User: A tyrosine at the very end of the target chain sits between the variable domains of my antibody Fv. The target is a TfoX C-terminal domain-containing protein.

Target sequence: MGELSKLPNIGKIVEEQLNQVGIYTEEQLARLGSRQAWLKIQSIDSSACINRLMGLEGAIRKIKKTELPEDVKKELKEFYQEHKLPFY

Starting Fv: VH: QVQLVQSGAEVKKPGASVKVSCKASGYTFTKYVINWMRQAPGQGLEWMGWIYIKRDRRTYADKFQGRVTFTLDTSISTAYMELSRLRSDDTAVYYCARSPDSSTKHRGRMIWGQGTLVTVSS VL: DVVMTQSPLSLPVTLGQPASISCRSSQSLLNQIGKNPLHWYLQKPGQSPQLLIYEASNRDSGVPDRFSGSGSGTDFTLKISRVEAEDVGVYYCQQSYSGPYTFGQGTKLEIK

This is the structural model for those sequences.
């Protein structure tokens, strides 16, 4: 269907959210990076989670999120804790 | 006892600014979020934004972006909301409310301040 | 913005009888972690609002068990099993799915 859903970790729902925030291509996603793309998704879905952040990074790297290096996972978890919305 | 005590009622002219204070006591100020709401006379509630004290982050509803500023004085456990370029339709009771931070394992109760009436008239 | 529509806007109830308030959102509130960030508040006459129900169905601390919330997606309900005099006031739903975190227009509960 869309270009982004061909990447690892990105299904139909994640692609729809990326498209909603103006990200349509692998090149756009890679240029922006996982952290900034995740912040844009959070602006339209306050529940954006750590697994979505890790999934975006894996997609940029062309690997499953479970295969991310441990130091990368730690950095993403720290970013998530710093930027997540404090809600119910 | 946990409470939020707001500053007293204010009367302002159009074009002026108002700064409402919200002093917290009875809990660790930096562990919670402060929301700001308002309620025009006889009307419903309107969310204005929040300040996430722990992360020093502020989110403003788009309607108020550019006119509202949330600030803090953590030495006295106080949050402030300043609204500029006041109009008559800014007449409302303004509330601060503490809400839980989803990063904590213990949910505290949501606690509201008593409200501050701001009247904007010529 | 997500629009929250409450019904009824006025709800006269006989003491001891049940009451039910509906809240409908303009889009689904069911988020990616399986929660519905839909909250219910009561504003008693002359008082600040107080939280009753968070995430559609969870009572806040200290809220009597005669209050219950249900629903998912776009349709939500607050129920009071036996209305008491202290339940008089205006009830609001609020979504926190996406900013701005909008409220419904309110339901005024009165004893008839």
């Amino acid at each position: 269907m869309g270009e982004l859903s061909k990447l690892p970790n990105i299904g139909k729902i994640v692609e729809e959210q990326l498209n909603q925030v103006g990200i349509y291509t692998e090149e756009q996603l890679a240029r922006l990076g996982s952290r900034q793309a995740w912040l844009k998704i959070q602006s339209i879905d306050s529940s954006a989670c750590i697994n979505r952040l890790m999934g975006l990074e894996g997609a940029i790297r062309k690997i499953k999120k479970t295969e991310l290096p441990e130091d990368v996972k730690k950095e993403l978890k720290e970013f998530y804790q710093e930027h997540k919305l404090p809600f119910y | 006892q946990v409470q939020l005590v707001q500053s007293g009622a204010e009367v302002k002219k159009p074009g002026a600014s108002v700064k409402v204070s919200c002093k917290a006591s009875g809990y660790t100020f930096t562990k919670y979020v402060i929301n700001w709401m308002r309620q025009a006379p006889g009307q419903g509630l309107e969310w204005m934004g929040w300040i996430y004290i722990k992360r020093d982050r502020r989110t403003y509803a788009d309607k108020f972006q550019g006119r509202v500023t949330f600030t803090l004085d953590t030495s006295i456990s106080t949050a402030y909301m300043e609204l500029s370029r006041l109009r008559s339709d800014d007449t409302a009771v303004y509330y601060c409310a503490r809400s839980p931070d989803s990063s904590t394992k213990h949910r505290g109760r949501m606690i509201w301040g008593q409200g501050t009436l701001v009247t904007v008239s010529s | 913005d997500v629009v929250m529509t409450q019904s009824p806007l006025s709800l006269p109830v006989t003491l001891g009888q049940p009451a039910s308030i509906s809240c409908r959102s303009s889009q689904s509130l069911l988020n990616q972690i399986g929660k519905n960030p839909l909250h219910w508040y009561l504003q008693k006459p002359g008082q600040s609002p107080q939280l009753l129900i968070y995430e559609a169905s969870n009572r806040d601390s200290g809220v009597p068990d005669r209050f219950s919330g249900s629903g998912s997606g776009t349709d939500f309900t607050l129920k009071i099993s036996r209305v008491e005099a202290e339940d008089v006031g205006v009830y609001y739903c609020q979504q926190s799915y996406s900013g701005p975190y909008t409220f419904g227009q309110g339901t005024k509960l009165e004893i008839k």

How do they meet?

Model: That tyrosine, Tyr88, ends a hydrophobic tail with Leu85, Pro86 and Phe87. The heavy chain covers much of the tail, while the light chain shares its tip and holds the target loop from Asp45 to Ser47. Numbering is sequential along each chain. All structures and outcomes here are computed, so experiments might show something different.

User: The start is our first reference, and I can only afford predicted gains in binding. Light-chain Gln32 hydrogen-bonds to target Ser47 and Arg52. Does histidine in its place qualify?

Model: It doesn't; predicted binding falls sharply, and no reliable complex emerges. A rigid ring may fit poorly against this loop.

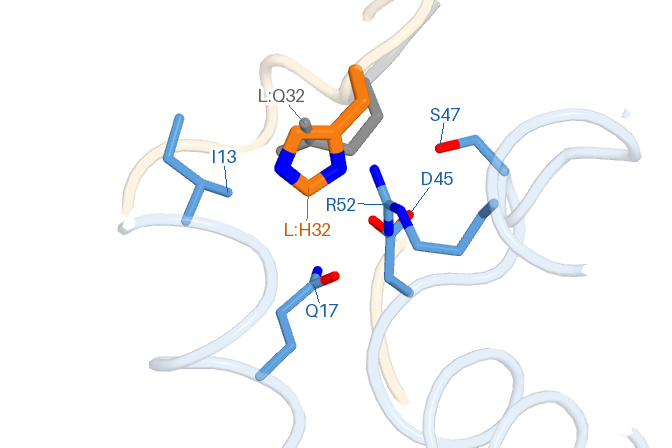
Histidine (orange) in place of light-chain Gln32 (gray), with target residues in blue, including Ser47 and Arg52. Throughout, dashed lines are the polar contacts of just the one model drawn; some don't hold up in repeat predictions, and the text doesn't count them.

User: Light-chain His39 rests against target Tyr88. Tell me whether phenylalanine in its place improves predicted affinity.

Model: No, predicted affinity is steady, so histidine stays. Phenylalanine meets Tyr88 too, suggesting that the contact doesn't need histidine's nitrogens.

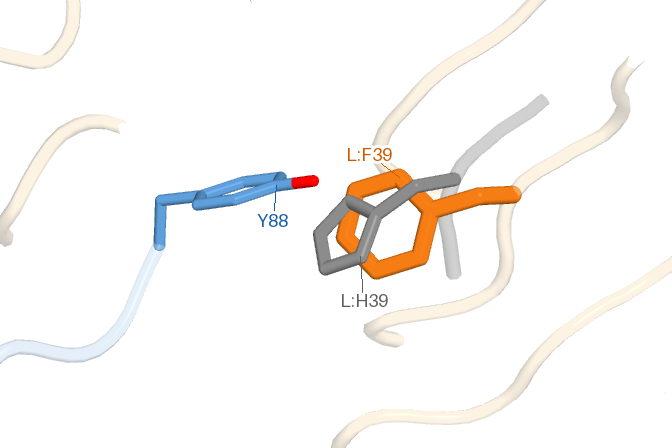
Phenylalanine in place of light-chain His39, with target Tyr88.

User: Light-chain Tyr97 lies against target Asp45, and its backbone hydrogen-bonds to Ser46. Does histidine in its place improve modelled binding?

Model: No, it makes modelled binding far worse. The Fv has no dependable placement, so there are no contacts to explain why.

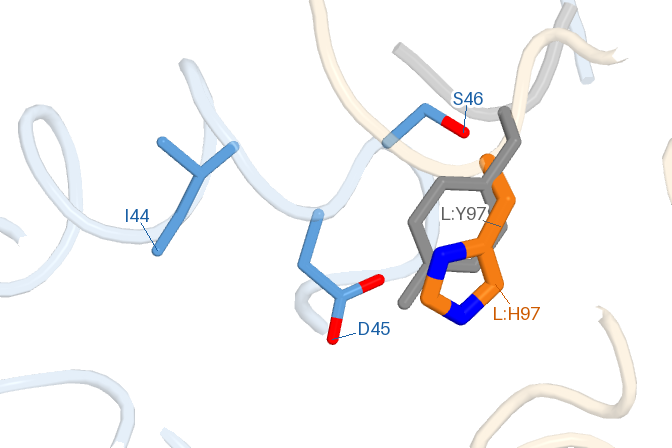
Histidine in place of light-chain Tyr97, with target Ile44, Asp45 and Ser46.

User: Characterise the effect of isoleucine in place of light-chain His39, the neighbour of target Tyr88.

Model: Neutral: computed binding is essentially unaltered, and the reference stands. Isoleucine still touches Tyr88 while contacts shift elsewhere, so an aromatic ring seems unnecessary here.

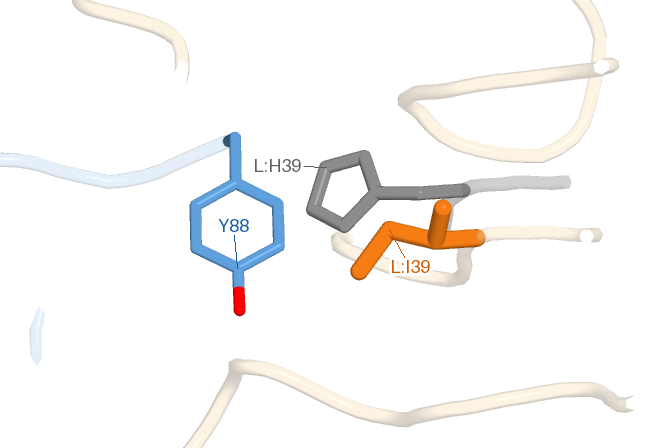
Isoleucine in place of light-chain His39, with target Tyr88.

User: Heavy-chain Arg57 leans on target His83 and hydrogen-bonds to the backbone of His83 and Lys84. Would tyrosine in its place be a step backward?

Model: Yes, predicted binding worsens greatly, leaving no credible bound arrangement. Backbone carbonyls suit a flexible, positively charged donor, which a stiff, neutral tyrosine probably cannot imitate.

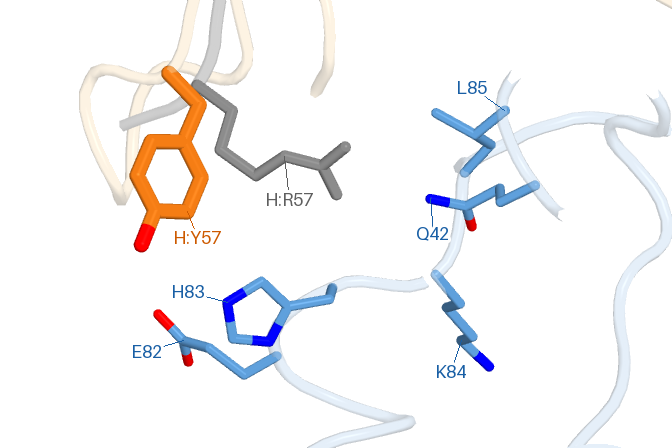
Tyrosine in place of heavy-chain Arg57, laid onto the reference pose, with target Glu82, His83 and Lys84.

User: Say whether isoleucine in place of light-chain Tyr97, which contacts target Asp45 and Ser46, hurts or helps.

Model: It helps predicted binding, and this variant becomes the reference. Isoleucine loses the Asp45 contact but keeps the backbone bonds to Ser46. Light-chain Ser96 and Ser98 gain hydrogen bonds to target Ser46 and Ser43 respectively, though light-chain Tyr101 loses its bond to Ser46. A smaller, nonaromatic side chain may let the loops settle together more comfortably.

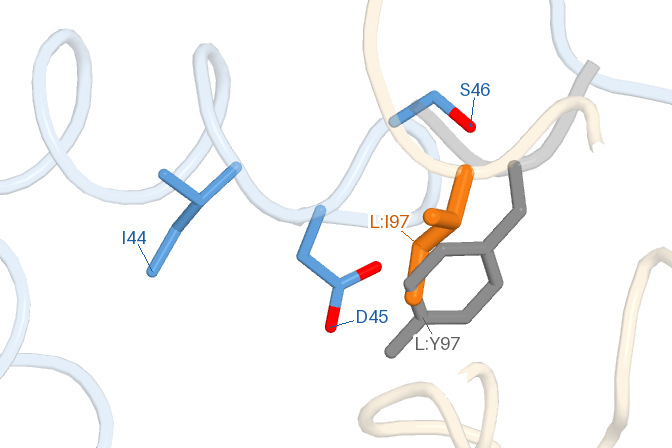
Isoleucine in place of light-chain Tyr97, with target Ile44, Asp45 and Ser46.

User: Heavy-chain Tyr52 touches target Pro86. Does tryptophan in its place earn a share of my budget?

Model: It does; predicted binding goes up, and the replacement joins Ile97 in the reference. Tryptophan spans target Lys84, Leu85 and Pro86. Its broader ring probably buries more of the tail, outweighing a lost hydrogen bond between heavy-chain Arg57 and target His83.

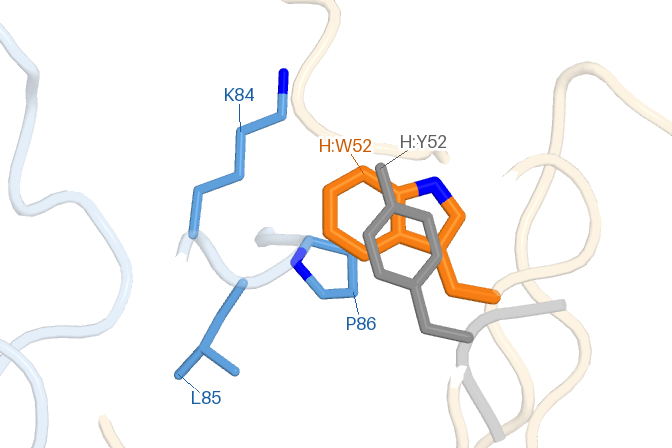
Tryptophan in place of heavy-chain Tyr52, with target Lys84, Leu85 and Pro86.

User: Light-chain Ile97 now touches target Asp45 as well as bonding to Ser46. Tell me whether tryptophan in its place raises expected affinity.

Model: No, expected affinity drops steeply, and the complex becomes uncertain. With histidine and tyrosine also behind isoleucine, rings appear ill suited to this position.

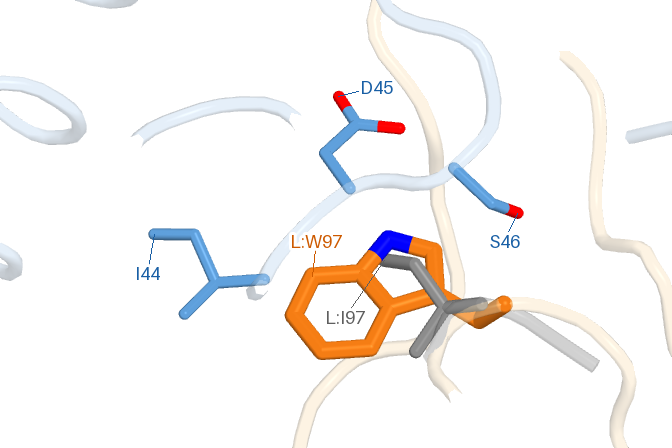
Tryptophan in place of light-chain Ile97, with target Ile44, Asp45 and Ser46.

User: Heavy-chain Asp101 only grazes target Pro86 and Phe87. Does isoleucine in its place improve computed binding?

Model: No, computed binding is much worse, with no trustworthy pose. Such faint contacts don't explain that. Aspartate may instead support the shape of its own loop, CDR-H3.

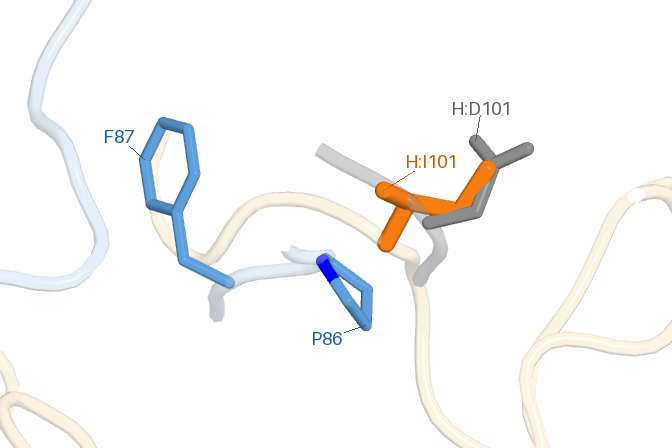
Isoleucine in place of heavy-chain Asp101, laid onto the reference pose, with target Pro86 and Phe87.

User: Light-chain Ile33 sits against target Phe87. Characterise the effect of lysine in its place.

Model: Neutral: predicted binding hardly moves, so isoleucine stays. Lysine touches both Phe87 and Ser47 of the target, its hydrocarbon stem presumably standing in for isoleucine.

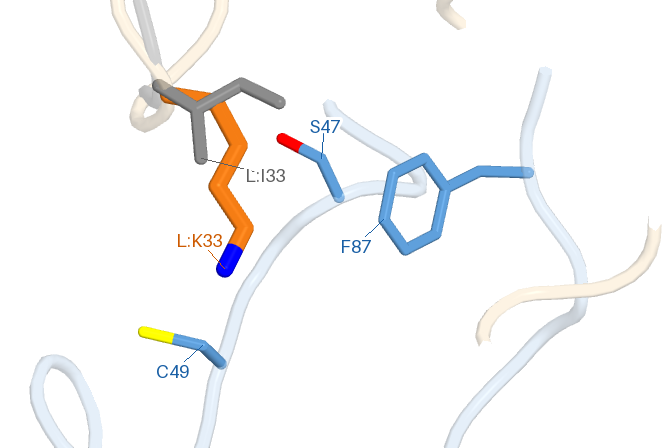
Lysine in place of light-chain Ile33, with target Ser47, Cys49 and Phe87.

User: Heavy-chain Asn35 just brushes target Tyr88. Would aspartate in its place set the binder back?

Model: Yes, modelled binding worsens. Aspartate makes no lasting target contact, and light-chain Gln94 loses its hydrogen bond to Tyr88. The shape is nearly the same, so the likely cost is a negative charge in the sheltered space around that ring.

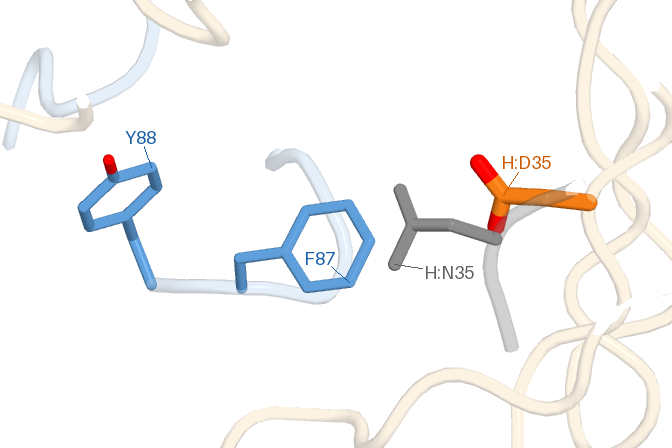
Aspartate in place of heavy-chain Asn35, with target Phe87 and Tyr88.

User: Say whether tyrosine in place of light-chain Gln94, that hydrogen-bond partner of target Tyr88, hurts or helps.

Model: It hurts predicted binding. The new tyrosine has no stable hold on the target, and Tyr88 loses contact with light-chain His39 and heavy-chain Met110 while meeting heavy-chain Val33. The extra bulk probably nudges Tyr88 from its seat, besides removing the bond.

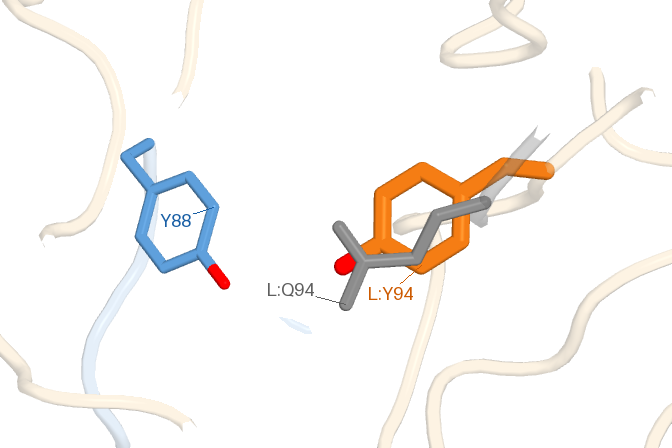
Tyrosine in place of light-chain Gln94, with target Tyr88.

User: Heavy-chain Ser102 rests on target Phe87. Does glycine in its place qualify for my budget?

Model: It qualifies; predicted binding rises, and this round supplies the new reference. The backbones of heavy-chain Gly102 and Asp101 both hydrogen-bond to the backbone of Phe87. Glycine's small size and flexibility probably let the main chains approach. Elsewhere, light-chain Gln27 gains a bond to target Ile44, while light-chain Ser98 loses its bond to target Ser43.

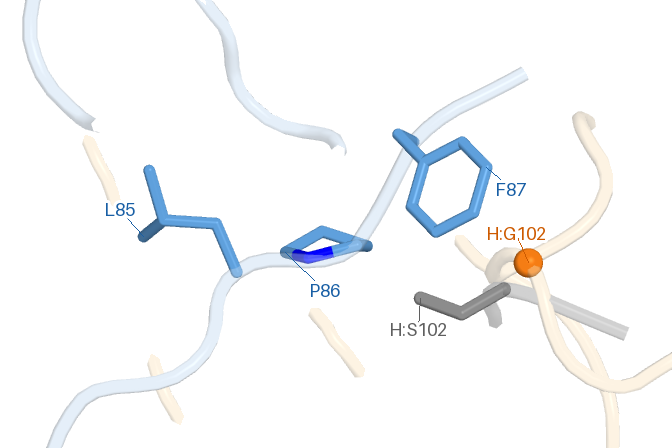
Glycine in place of heavy-chain Ser102, with target Leu85, Pro86 and Phe87.

User: Light-chain Gln32 now hydrogen-bonds to target Gln17 and Cys49, touches Ala48 and Arg52, and bonds through its backbone to Asp45 and Ser47. Tell me whether serine in its place improves predicted affinity.

Model: No, predicted affinity holds steady, and glutamine stays. Serine keeps only the backbone bonds, so the side-chain contacts seem dispensable. Histidine's earlier trouble more likely came from its ring, though the reference was different then.

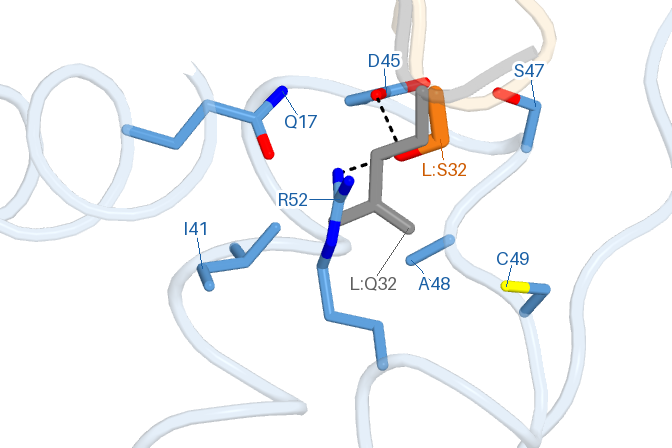
Serine in place of light-chain Gln32, with target residues including Gln17, Asp45, Ser47 and Arg52.

User: Heavy-chain Arg57 still bonds to the backbone of target Lys84. Does lysine in its place improve modelled binding?

Model: No, the prediction is roughly neutral, so arginine stays. Lysine bonds to the backbone of target Glu82 instead. Set beside the tyrosine round, this suggests that either long, positive donor can serve.

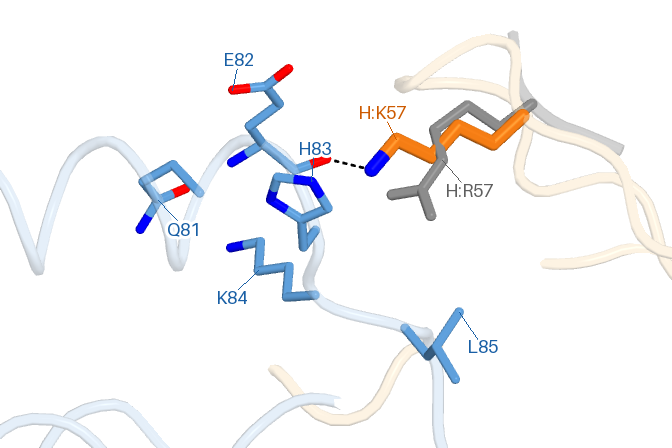
Lysine in place of heavy-chain Arg57, with target Glu82, His83 and Lys84.

User: Characterise the effect of lysine in place of light-chain Ile97, which touches target Asp45 and bonds to Ser46.

Model: Neutral: computed binding is about the same, and isoleucine is retained. Lysine keeps those contacts, with no salt bridge to Asp45 evident. The position seems to want a nonaromatic side chain that leaves its backbone well placed.

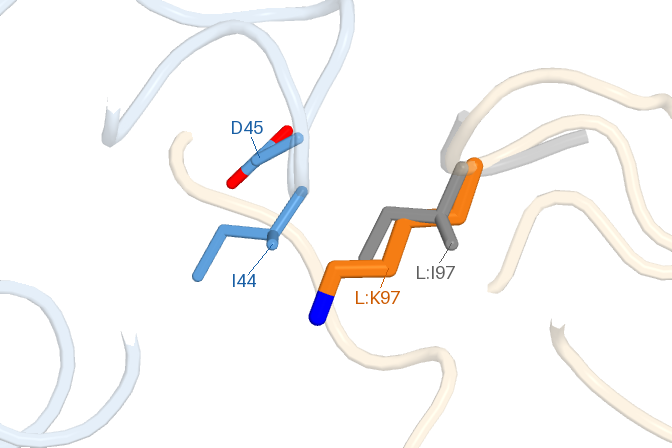
Lysine in place of light-chain Ile97, with target Ile44 and Asp45.

User: Light-chain Gln27 hydrogen-bonds to the backbone of target Ile44. Would glycine in its place be a step backward?

Model: No, the prediction is more like standing still, and the reference is unchanged. Glycine has no persistent target contact, so the bond probably adds little, perhaps because water can substitute for it.

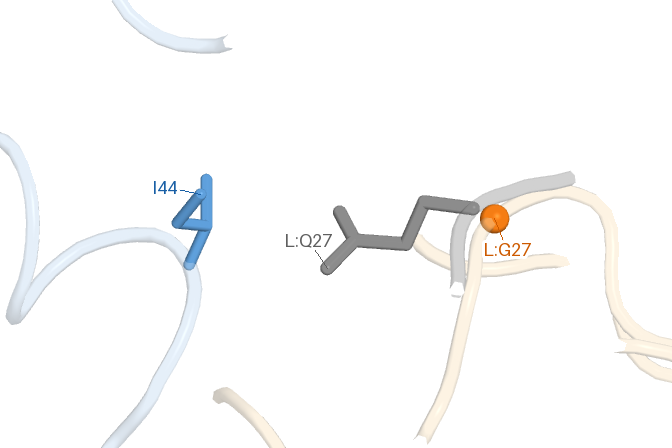
Glycine in place of light-chain Gln27, with target Ile44.

User: Light-chain Leu30 scarcely reaches target Ile13 and Gln17. Say whether phenylalanine in its place hurts or helps.

Model: Neither, in predicted binding, so leucine stays. Phenylalanine does settle against Ile13, but this peripheral patch may be too small to matter.

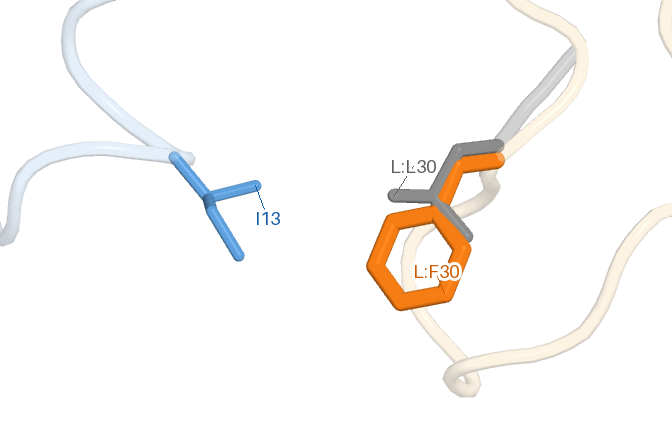
Phenylalanine in place of light-chain Leu30, with target Ile13.

User: Which design comes out best overall?

Model: The one with isoleucine in place of light-chain Tyr97, tryptophan in place of heavy-chain Tyr52 and glycine in place of heavy-chain Ser102. Its predicted binding is far better than the start's, and its interface is modelled with confidence.

Its sequence: VH: QVQLVQSGAEVKKPGASVKVSCKASGYTFTKYVINWMRQAPGQGLEWMGWIWIKRDRRTYADKFQGRVTFTLDTSISTAYMELSRLRSDDTAVYYCARSPDGSTKHRGRMIWGQGTLVTVSS VL: DVVMTQSPLSLPVTLGQPASISCRSSQSLLNQIGKNPLHWYLQKPGQSPQLLIYEASNRDSGVPDRFSGSGSGTDFTLKISRVEAEDVGVYYCQQSISGPYTFGQGTKLEIK

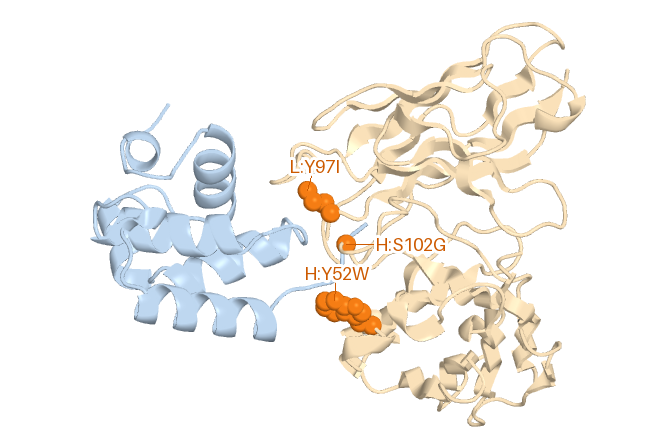
The whole final complex, with the target pale blue, the binder pale orange and the side chains that differ from the start as orange spheres.

User: What does this target want from a binder?

Model: The predictions favour a close fit around its tail. That means a broad aromatic at heavy-chain 52, joining heavy-chain Trp50 and Val33 around target Pro86, and glycine at heavy-chain 102 for backbone pairing with target Phe87. They favour keeping heavy-chain Asp101, and arginine or lysine at heavy-chain 57 to reach the target backbone. Around target Tyr88, they prefer the neutral amides of light-chain Gln94 and heavy-chain Asn35, while light-chain 39 accepts histidine, phenylalanine or isoleucine.

The target loop from Asp45 to Ser47 appears to be held mainly by the binder's backbone, with isoleucine or lysine at light-chain 97 and glutamine or serine at light-chain 32. The replacements at light-chain 27, 30 and 33 make little predicted difference, even when contacts come or go.

The predictions argue against aromatic rings at light-chain 97, histidine at light-chain 32, tyrosine at heavy-chain 57 or light-chain 94, isoleucine at heavy-chain 101, and aspartate at heavy-chain 35 beside the target's terminal tyrosine.